The target is 5-carboxymethyl-2-hydroxymuconate delta-isomerase, a bacterial enzyme, and the binder is a nanobody.

Target sequence: MPHFVIDCSENILEHYSEAYILEQIHVLANSSGLFNEKDIKVRMNPFSTYLVANQREDFIHIFSHIMQGRTTEQKAALSRLVVTRLIELLPSFSHITMNVAEFEKATYCNRNTM

Starting nanobody: DVQLVESGGGLVQAGGSLGLSCAASGTINRYSIVGWYRQAPGKQREMVATSLSDDRLYYADSAKGRFTISRDNAKNTVYLQMNSLKPEDTAVYYCNYFRIGGGLNPSSYWGQGTQVTVSS

Backbone model:
Amino acid sequence: MPHFVIDCSENILEHYSEAYILEQIHVLANSSGLFNEKDIKVRMNPFSTYLVANQREDFIHIFSHIMQGRTTEQKAALSRLVVTRLIELLPSFSHITMNVAEFEKATYCNRNTM
Amino acid sequence: DVQLVESGGGLVQAGGSLGLSCAASGTINRYSIVGWYRQAPGKQREMVATSLSDDRLYYADSAKGRFTISRDNAKNTVYLQMNSLKPEDTAVYYCNYFRIGGGLNPSSYWGQGTQVTVSS
């Protein structure tokens, strides 16, 4: 169920391959112990056009959606884990952020629950 | 607290080889992210090679085909085999160990570095 969507400035690809970034996020999410590995989904959007504070500043943001039922502390730890690693990987990026949102169980549907 | 000690650096002629090792004072497990970084004078530190797990290895474009990262979790040691060295590989090489402790508390450790100098 967990989805991680990476929006970033495309110059991240001057430092790392897409595959490396995708698998880095997967490994961090899996190592958190919050999810079954088979359920983790990661995808990436490198943008060629963007503004941050009305300037072309480098950025990366991770949108995450996870099933409801984790505590605020668990969600906060997840974003801190990912952002801490990304700061090490991207020391020249001033804008490194992540949010953790929830799916409501009652409205979430997948192939297996049909 | 984990201490990391790099070794194996030195002076080598272009086209030569060096093997670096990094001994960790703490446990390196299958979830630990380990890697080698380098910093030349006046430049930012850059990733050279990363082991995300025992079988998920990544290399900077400048290192692909020439460098090999490996790890021995039983010995808490990470290696970097460097072949076909070029003068532009001259830098201080650092190992990095990133792990997730209890309560999802991330910890990152860096060695003191080992100098690699490649003469033309």

Numbering runs sequentially along each chain, without an antibody scheme. The target's site is largely helical, with one stretch from Tyr20 to Ser31 and another around Leu81, Arg85 and Glu88. All structures and binding outcomes here are computed, not measured. Every substitution is in the nanobody, and each design is compared with the parent, the best design so far.

Q: Phe98 in CDR3 rests against the target's Leu28, Leu81 and Arg85. If Phe98 to Pro were made, would you expect a stronger or weaker binder?

A: Much weaker, by prediction, with no reliable bound arrangement. Proline probably covers too little of this greasy patch and may distort the backbone.

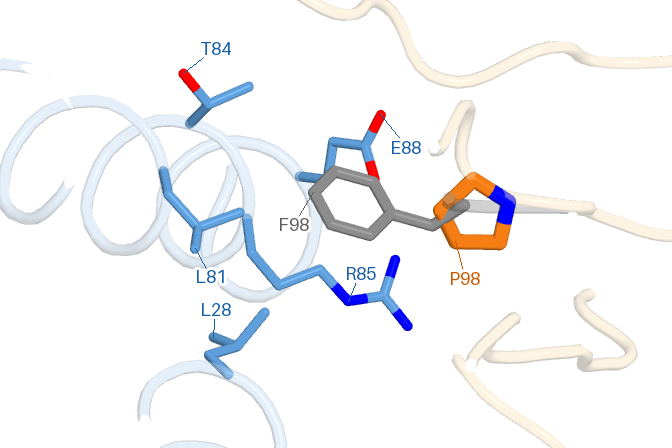
Phe98 to Pro overlaid on the parent's pose near target Leu28, Leu81 and Arg85, with the old side chain gray, the new orange and target residues blue. Only one of the repeated predictions is pictured each time, with dashes for its possible hydrogen bonds; a bond that most other predictions lack is treated as absent in the text.

Q: Asn96 and Ser108 hydrogen-bond to the target's Arg85 and Glu88 respectively, while Leu104 touches its Ser32 and Ala77. Weaker or stronger: the binder with Asn96 to His, Leu104 to Tyr and Ser108 to Gln?

A: Far weaker in the prediction, and its placement is uncertain. Three larger side chains may crowd the interface, but none can be singled out.

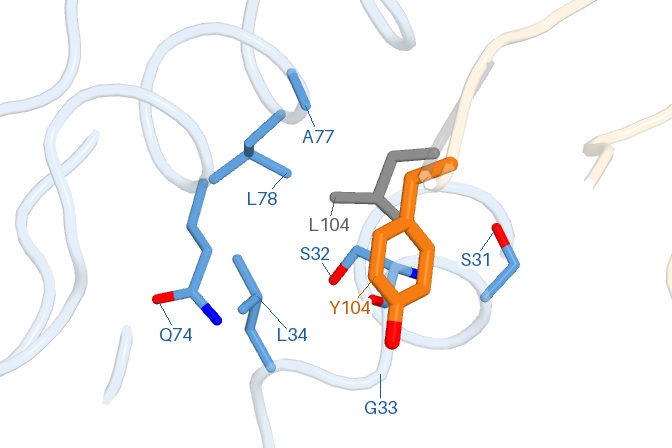
Leu104 to Tyr beside target Ser32 and Ala77.

Q: What's the binding outcome of Phe98 to Tyr, at the patch formed by target Leu28, Leu81 and Arg85?

A: No meaningful predicted shift. Tyrosine keeps Leu28 and Arg85, reaches Thr84 and hydrogen-bonds to the backbone of Leu81. Contacts lost by the binder's CDR2 may offset that bond.

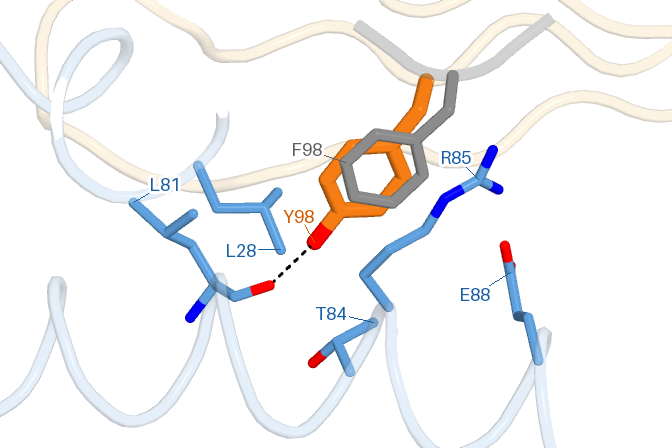
Phe98 to Tyr among target Leu28, Leu81, Thr84 and Arg85.

Q: Ile33 touches target Val27, and Leu104 touches Ser32 and Ala77. Tyr58 meets target Ala19, Tyr20 and Glu23, hydrogen-bonding to the last. Would Ile33 to Met, Tyr58 to Phe and Leu104 to Tyr make a stronger or weaker binder?

A: Neither; predicted binding is comparable. Met33 additionally reaches target Gln24 and Leu28, Phe58 keeps the packing without the hydrogen bond, and Tyr104 retains only Ala77. Gains and losses may cancel.

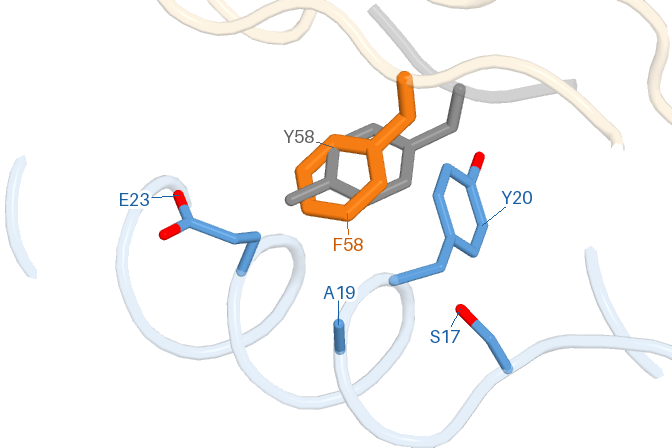
Tyr58 to Phe beside target Ala19, Tyr20 and Glu23.

Q: Asn105 hydrogen-bonds to target Arg80. Weaker or stronger: the binder with Asn105 to Asp?

A: Neither, as modelled. Aspartate forms a salt bridge with Arg80, but the pairing may barely repay the cost of shedding water.

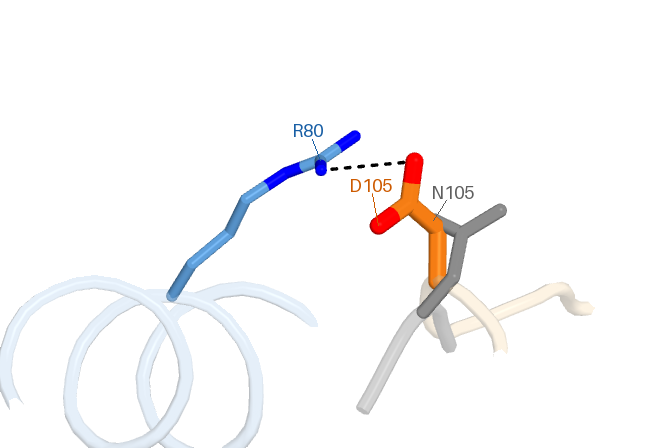
Asn105 to Asp beside target Arg80.

Q: What's the binding outcome of Asn96 to His alone, where asparagine hydrogen-bonds to target Arg85?

A: No real computed change. Histidine only grazes Arg85 and Glu88, so the bond seems dispensable. His96 alone therefore cannot explain the earlier triple substitution's result.

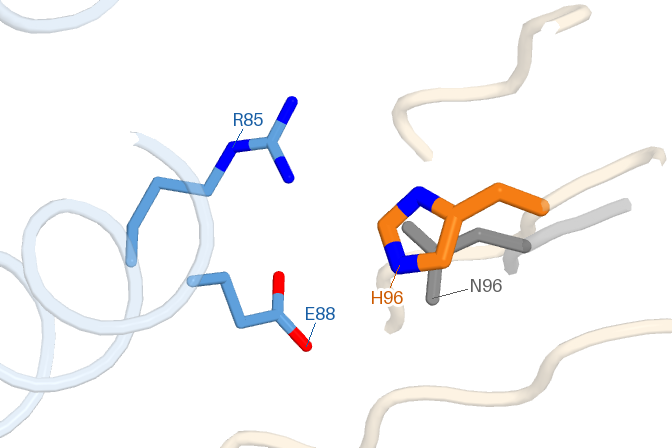
Asn96 to His near target Arg85 and Glu88.

Q: Tyr31 in CDR1 just brushes target Asn30. With Tyr31 to Asn, would you expect a stronger or weaker binder?

A: Stronger, by prediction, and this becomes the parent. Asn31 has no lasting partner. Elsewhere, binder Met47 gains target Tyr20, and binder Arg56 stops packing against Glu23. These contacts do not clearly explain the gain.

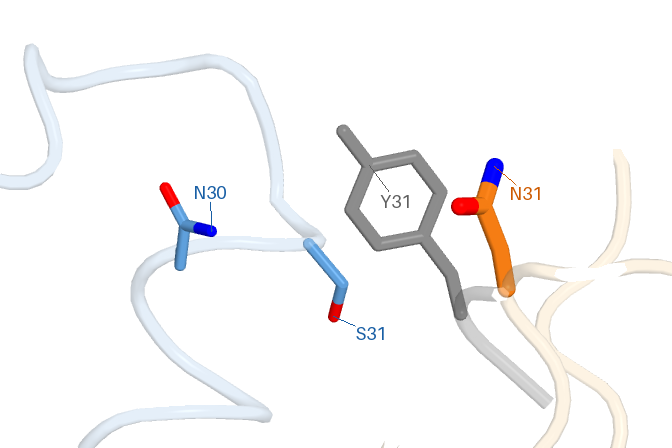
Tyr31 to Asn near target Asn30 and Ser31.

Q: Phe98 still lies against target Leu28, Leu81 and Arg85. Weaker or stronger: the binder with Phe98 to Glu?

A: Predicted to be much weaker, with no dependable docking. Although Arg85 offers an opposite charge, a carboxylate probably sits poorly beside two leucines and the acidic Glu88.

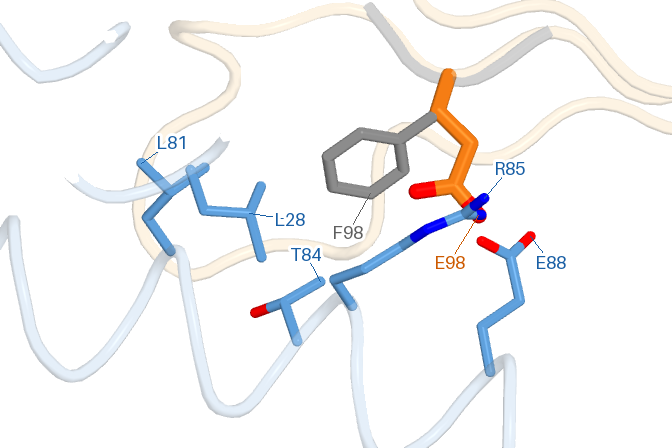
Phe98 to Glu overlaid on the parent's pose near target Leu28, Leu81, Arg85 and Glu88.

Q: What's the binding outcome of Asn105 to Gly, at the hydrogen bond to target Arg80?

A: Essentially no predicted shift. Glycine hardly reaches Arg80, and binder Leu104 loses target Ser32 and Ala77. This part of CDR3 apparently contributes little.

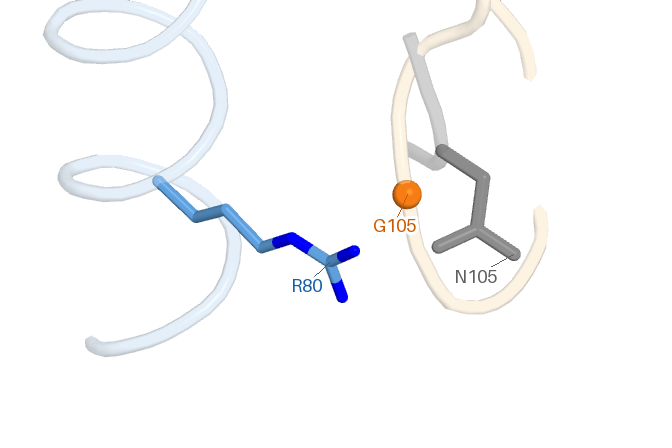
Asn105 to Gly near target Arg80.

Q: Leu52 in CDR2 contacts target Glu23 and Val27. Would Leu52 to Phe give a stronger or weaker binder?

A: Stronger in the model, so Phe52 is carried forward. The ring spans target Tyr20, Glu23, Gln24 and Val27, probably covering the helix face more fully. Binder Tyr37 also gains target Leu89.

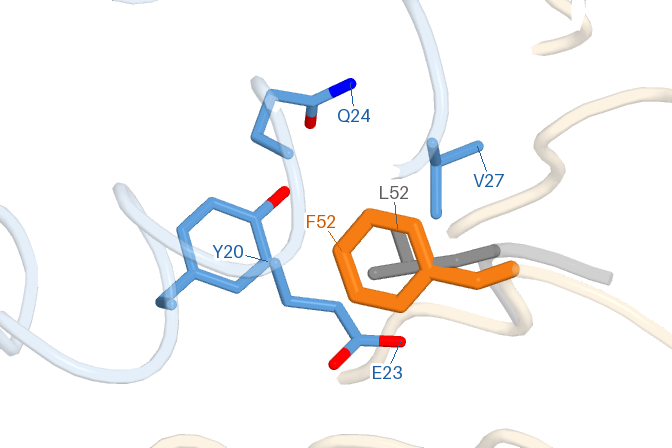
Leu52 to Phe against target Tyr20, Glu23, Gln24 and Val27.

Q: Binder Ser32 has no steady partner, Phe98 meets target Leu28, Leu81 and Arg85, and Asn105 now only skims Arg80. Weaker or stronger: the binder with Ser32 to Gly, Phe98 to Leu and Asn105 to Thr?

A: Stronger, as computed, and all three are kept. Leu98 touches only Arg85, while Gly32 and Thr105 make no stable contact. Binder Gln44 gains a hydrogen bond to target Ser92, though binder Asp54 now sits near target Glu23. The nanobody may seat better overall, but no single substitution can take the credit.

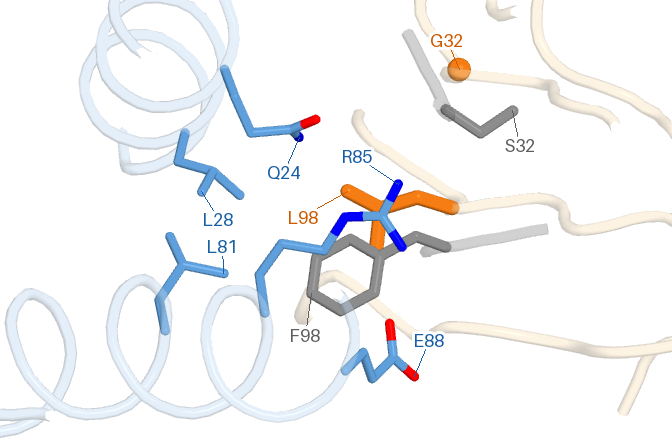
Phe98 to Leu and Ser32 to Gly, with target Leu28, Leu81 and Arg85.

Q: Asp54 lies close to the target's likewise negative Glu23. What's the binding outcome of Asp54 to Gly?

A: A predicted improvement, giving a new parent. Glycine makes no steady contact, and binder Thr50 loses its hydrogen bond to target Tyr20. Relief of charge repulsion likely outweighs that loss.

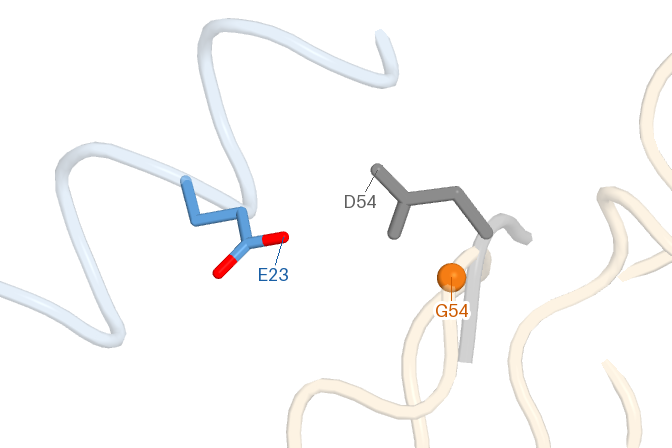
Asp54 to Gly near target Glu23.

Q: Ile33 sits against target Val27. If Ile33 to Asn were made, would you expect a stronger or weaker binder?

A: Much weaker, by prediction. The nanobody shifts, Asn33 meets target Ser31 instead, and binder Tyr37 loses its links to target Tyr20 and Leu89. Since methionine was tolerated in an earlier combination, Val27 probably needs a nonpolar partner here.

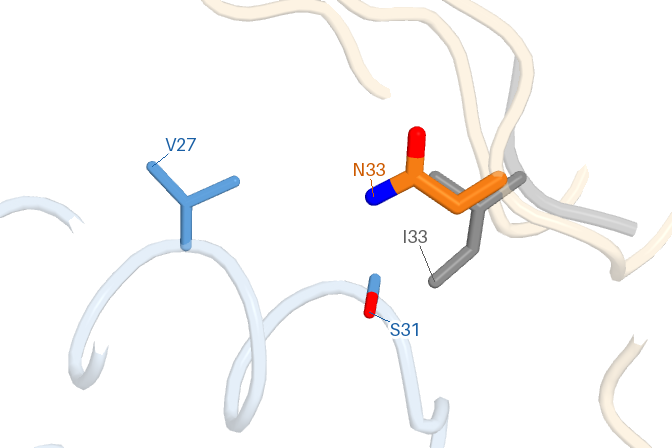
Ile33 to Asn near target Val27 and Ser31, with the parent overlaid on the new pose.

Q: Phe52 covers target Tyr20, Glu23, Gln24 and Val27. Weaker or stronger: the binder with Phe52 to Leu?

A: Far weaker in the model. Leucine only brushes Gln24 and Val27, and binder Trp110 loses its hydrogen bond to target Glu88. The reversal supports the idea that the broad ring steadies the interface.

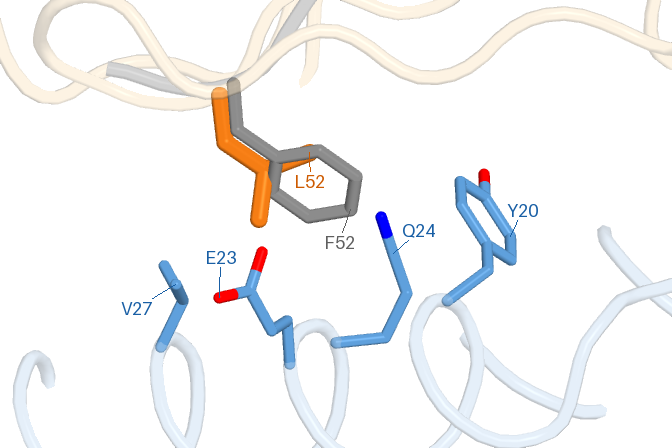
Phe52 to Leu beside target Tyr20, Glu23, Gln24 and Val27.

Q: Gly32, Asp55 and Gly102 have no regular target partners. What's the binding outcome of Gly32 to Leu, Asp55 to Gly and Gly102 to Glu?

A: A large predicted reduction. Leu32 presses against target Val27 and Ser31, while the other two remain unengaged. Binder Tyr37 loses target Tyr20 and Leu89, and binder Gln44 loses Ser92. Bulk at position 32 may disturb the seating, though this is not tested alone.

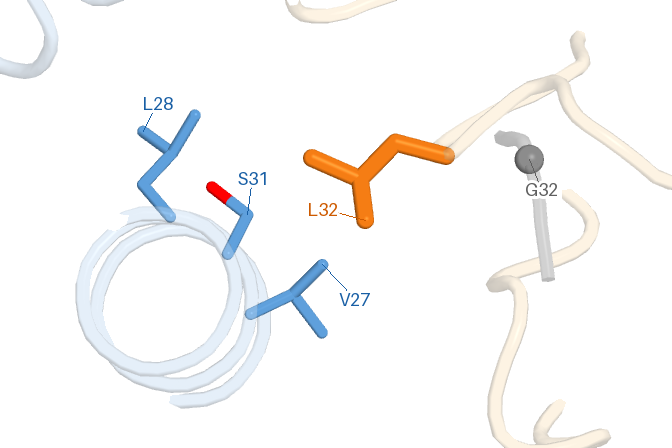
Gly32 to Leu beside target Val27, Leu28 and Ser31.

Q: Pro106 touches target Leu81, while Asp55 and Gly102 lack partners. Would Asp55 to Gly, Gly102 to Glu and Pro106 to Ala give a stronger or weaker binder?

A: Weaker, as predicted, so the parent stays. Ala106 scarcely reaches Leu81, and Gly55 and Glu102 still find no partner. Lost proline packing may matter, but the two substitutions shared with the previous design could contribute to both declines.

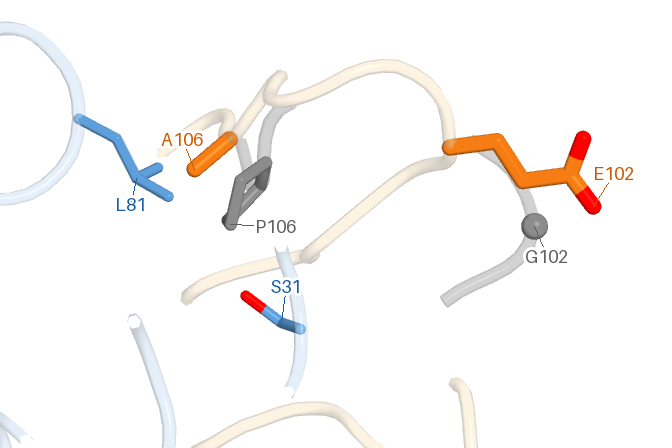
Pro106 to Ala and Gly102 to Glu near target Ser31 and Leu81.

The best design overall carries Tyr31 to Asn, Ser32 to Gly, Leu52 to Phe, Asp54 to Gly, Phe98 to Leu and Asn105 to Thr. It is predicted to bind far better than the start, with a confidently modelled interface.

Final nanobody: DVQLVESGGGLVQAGGSLGLSCAASGTINRNGIVGWYRQAPGKQREMVATSFSGDRLYYADSAKGRFTISRDNAKNTVYLQMNSLKPEDTAVYYCNYLRIGGGLTPSSYWGQGTQVTVSS

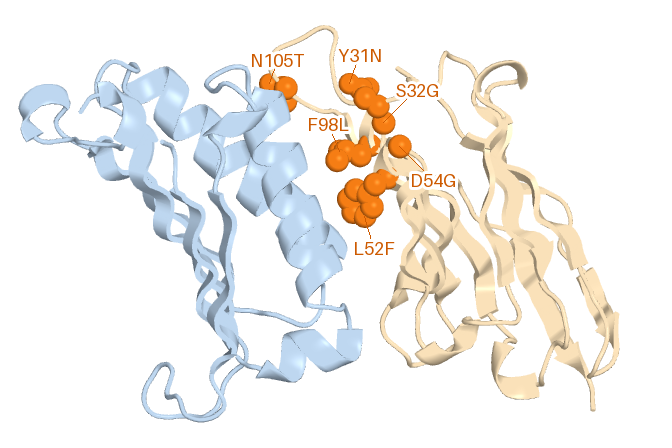
The final complex, with the target pale blue, the binder pale orange and side chains that differ from the start as orange spheres.

The predictions favor broad nonpolar coverage of the target's helix from Tyr20 to Val27, with an aromatic ring at binder position 52 and a hydrophobic side chain at 33. Position 98, against target Arg85, suits leucine or an aromatic residue. Gly32 and Pro106 seem worth keeping, although the evidence comes only from combinations.

Around this core, binder Arg56 pairs with target Glu23, Tyr37 meets target Tyr20 and Leu89, and Arg45, Ser108 and Trp110 hydrogen-bond to target Glu88. None of these binder residues is tested singly. Bonds to target Arg80 appear optional. The predictions argue against an acid at binder position 54 near target Glu23, asparagine at 33, a return to leucine at 52, and proline or glutamate at 98.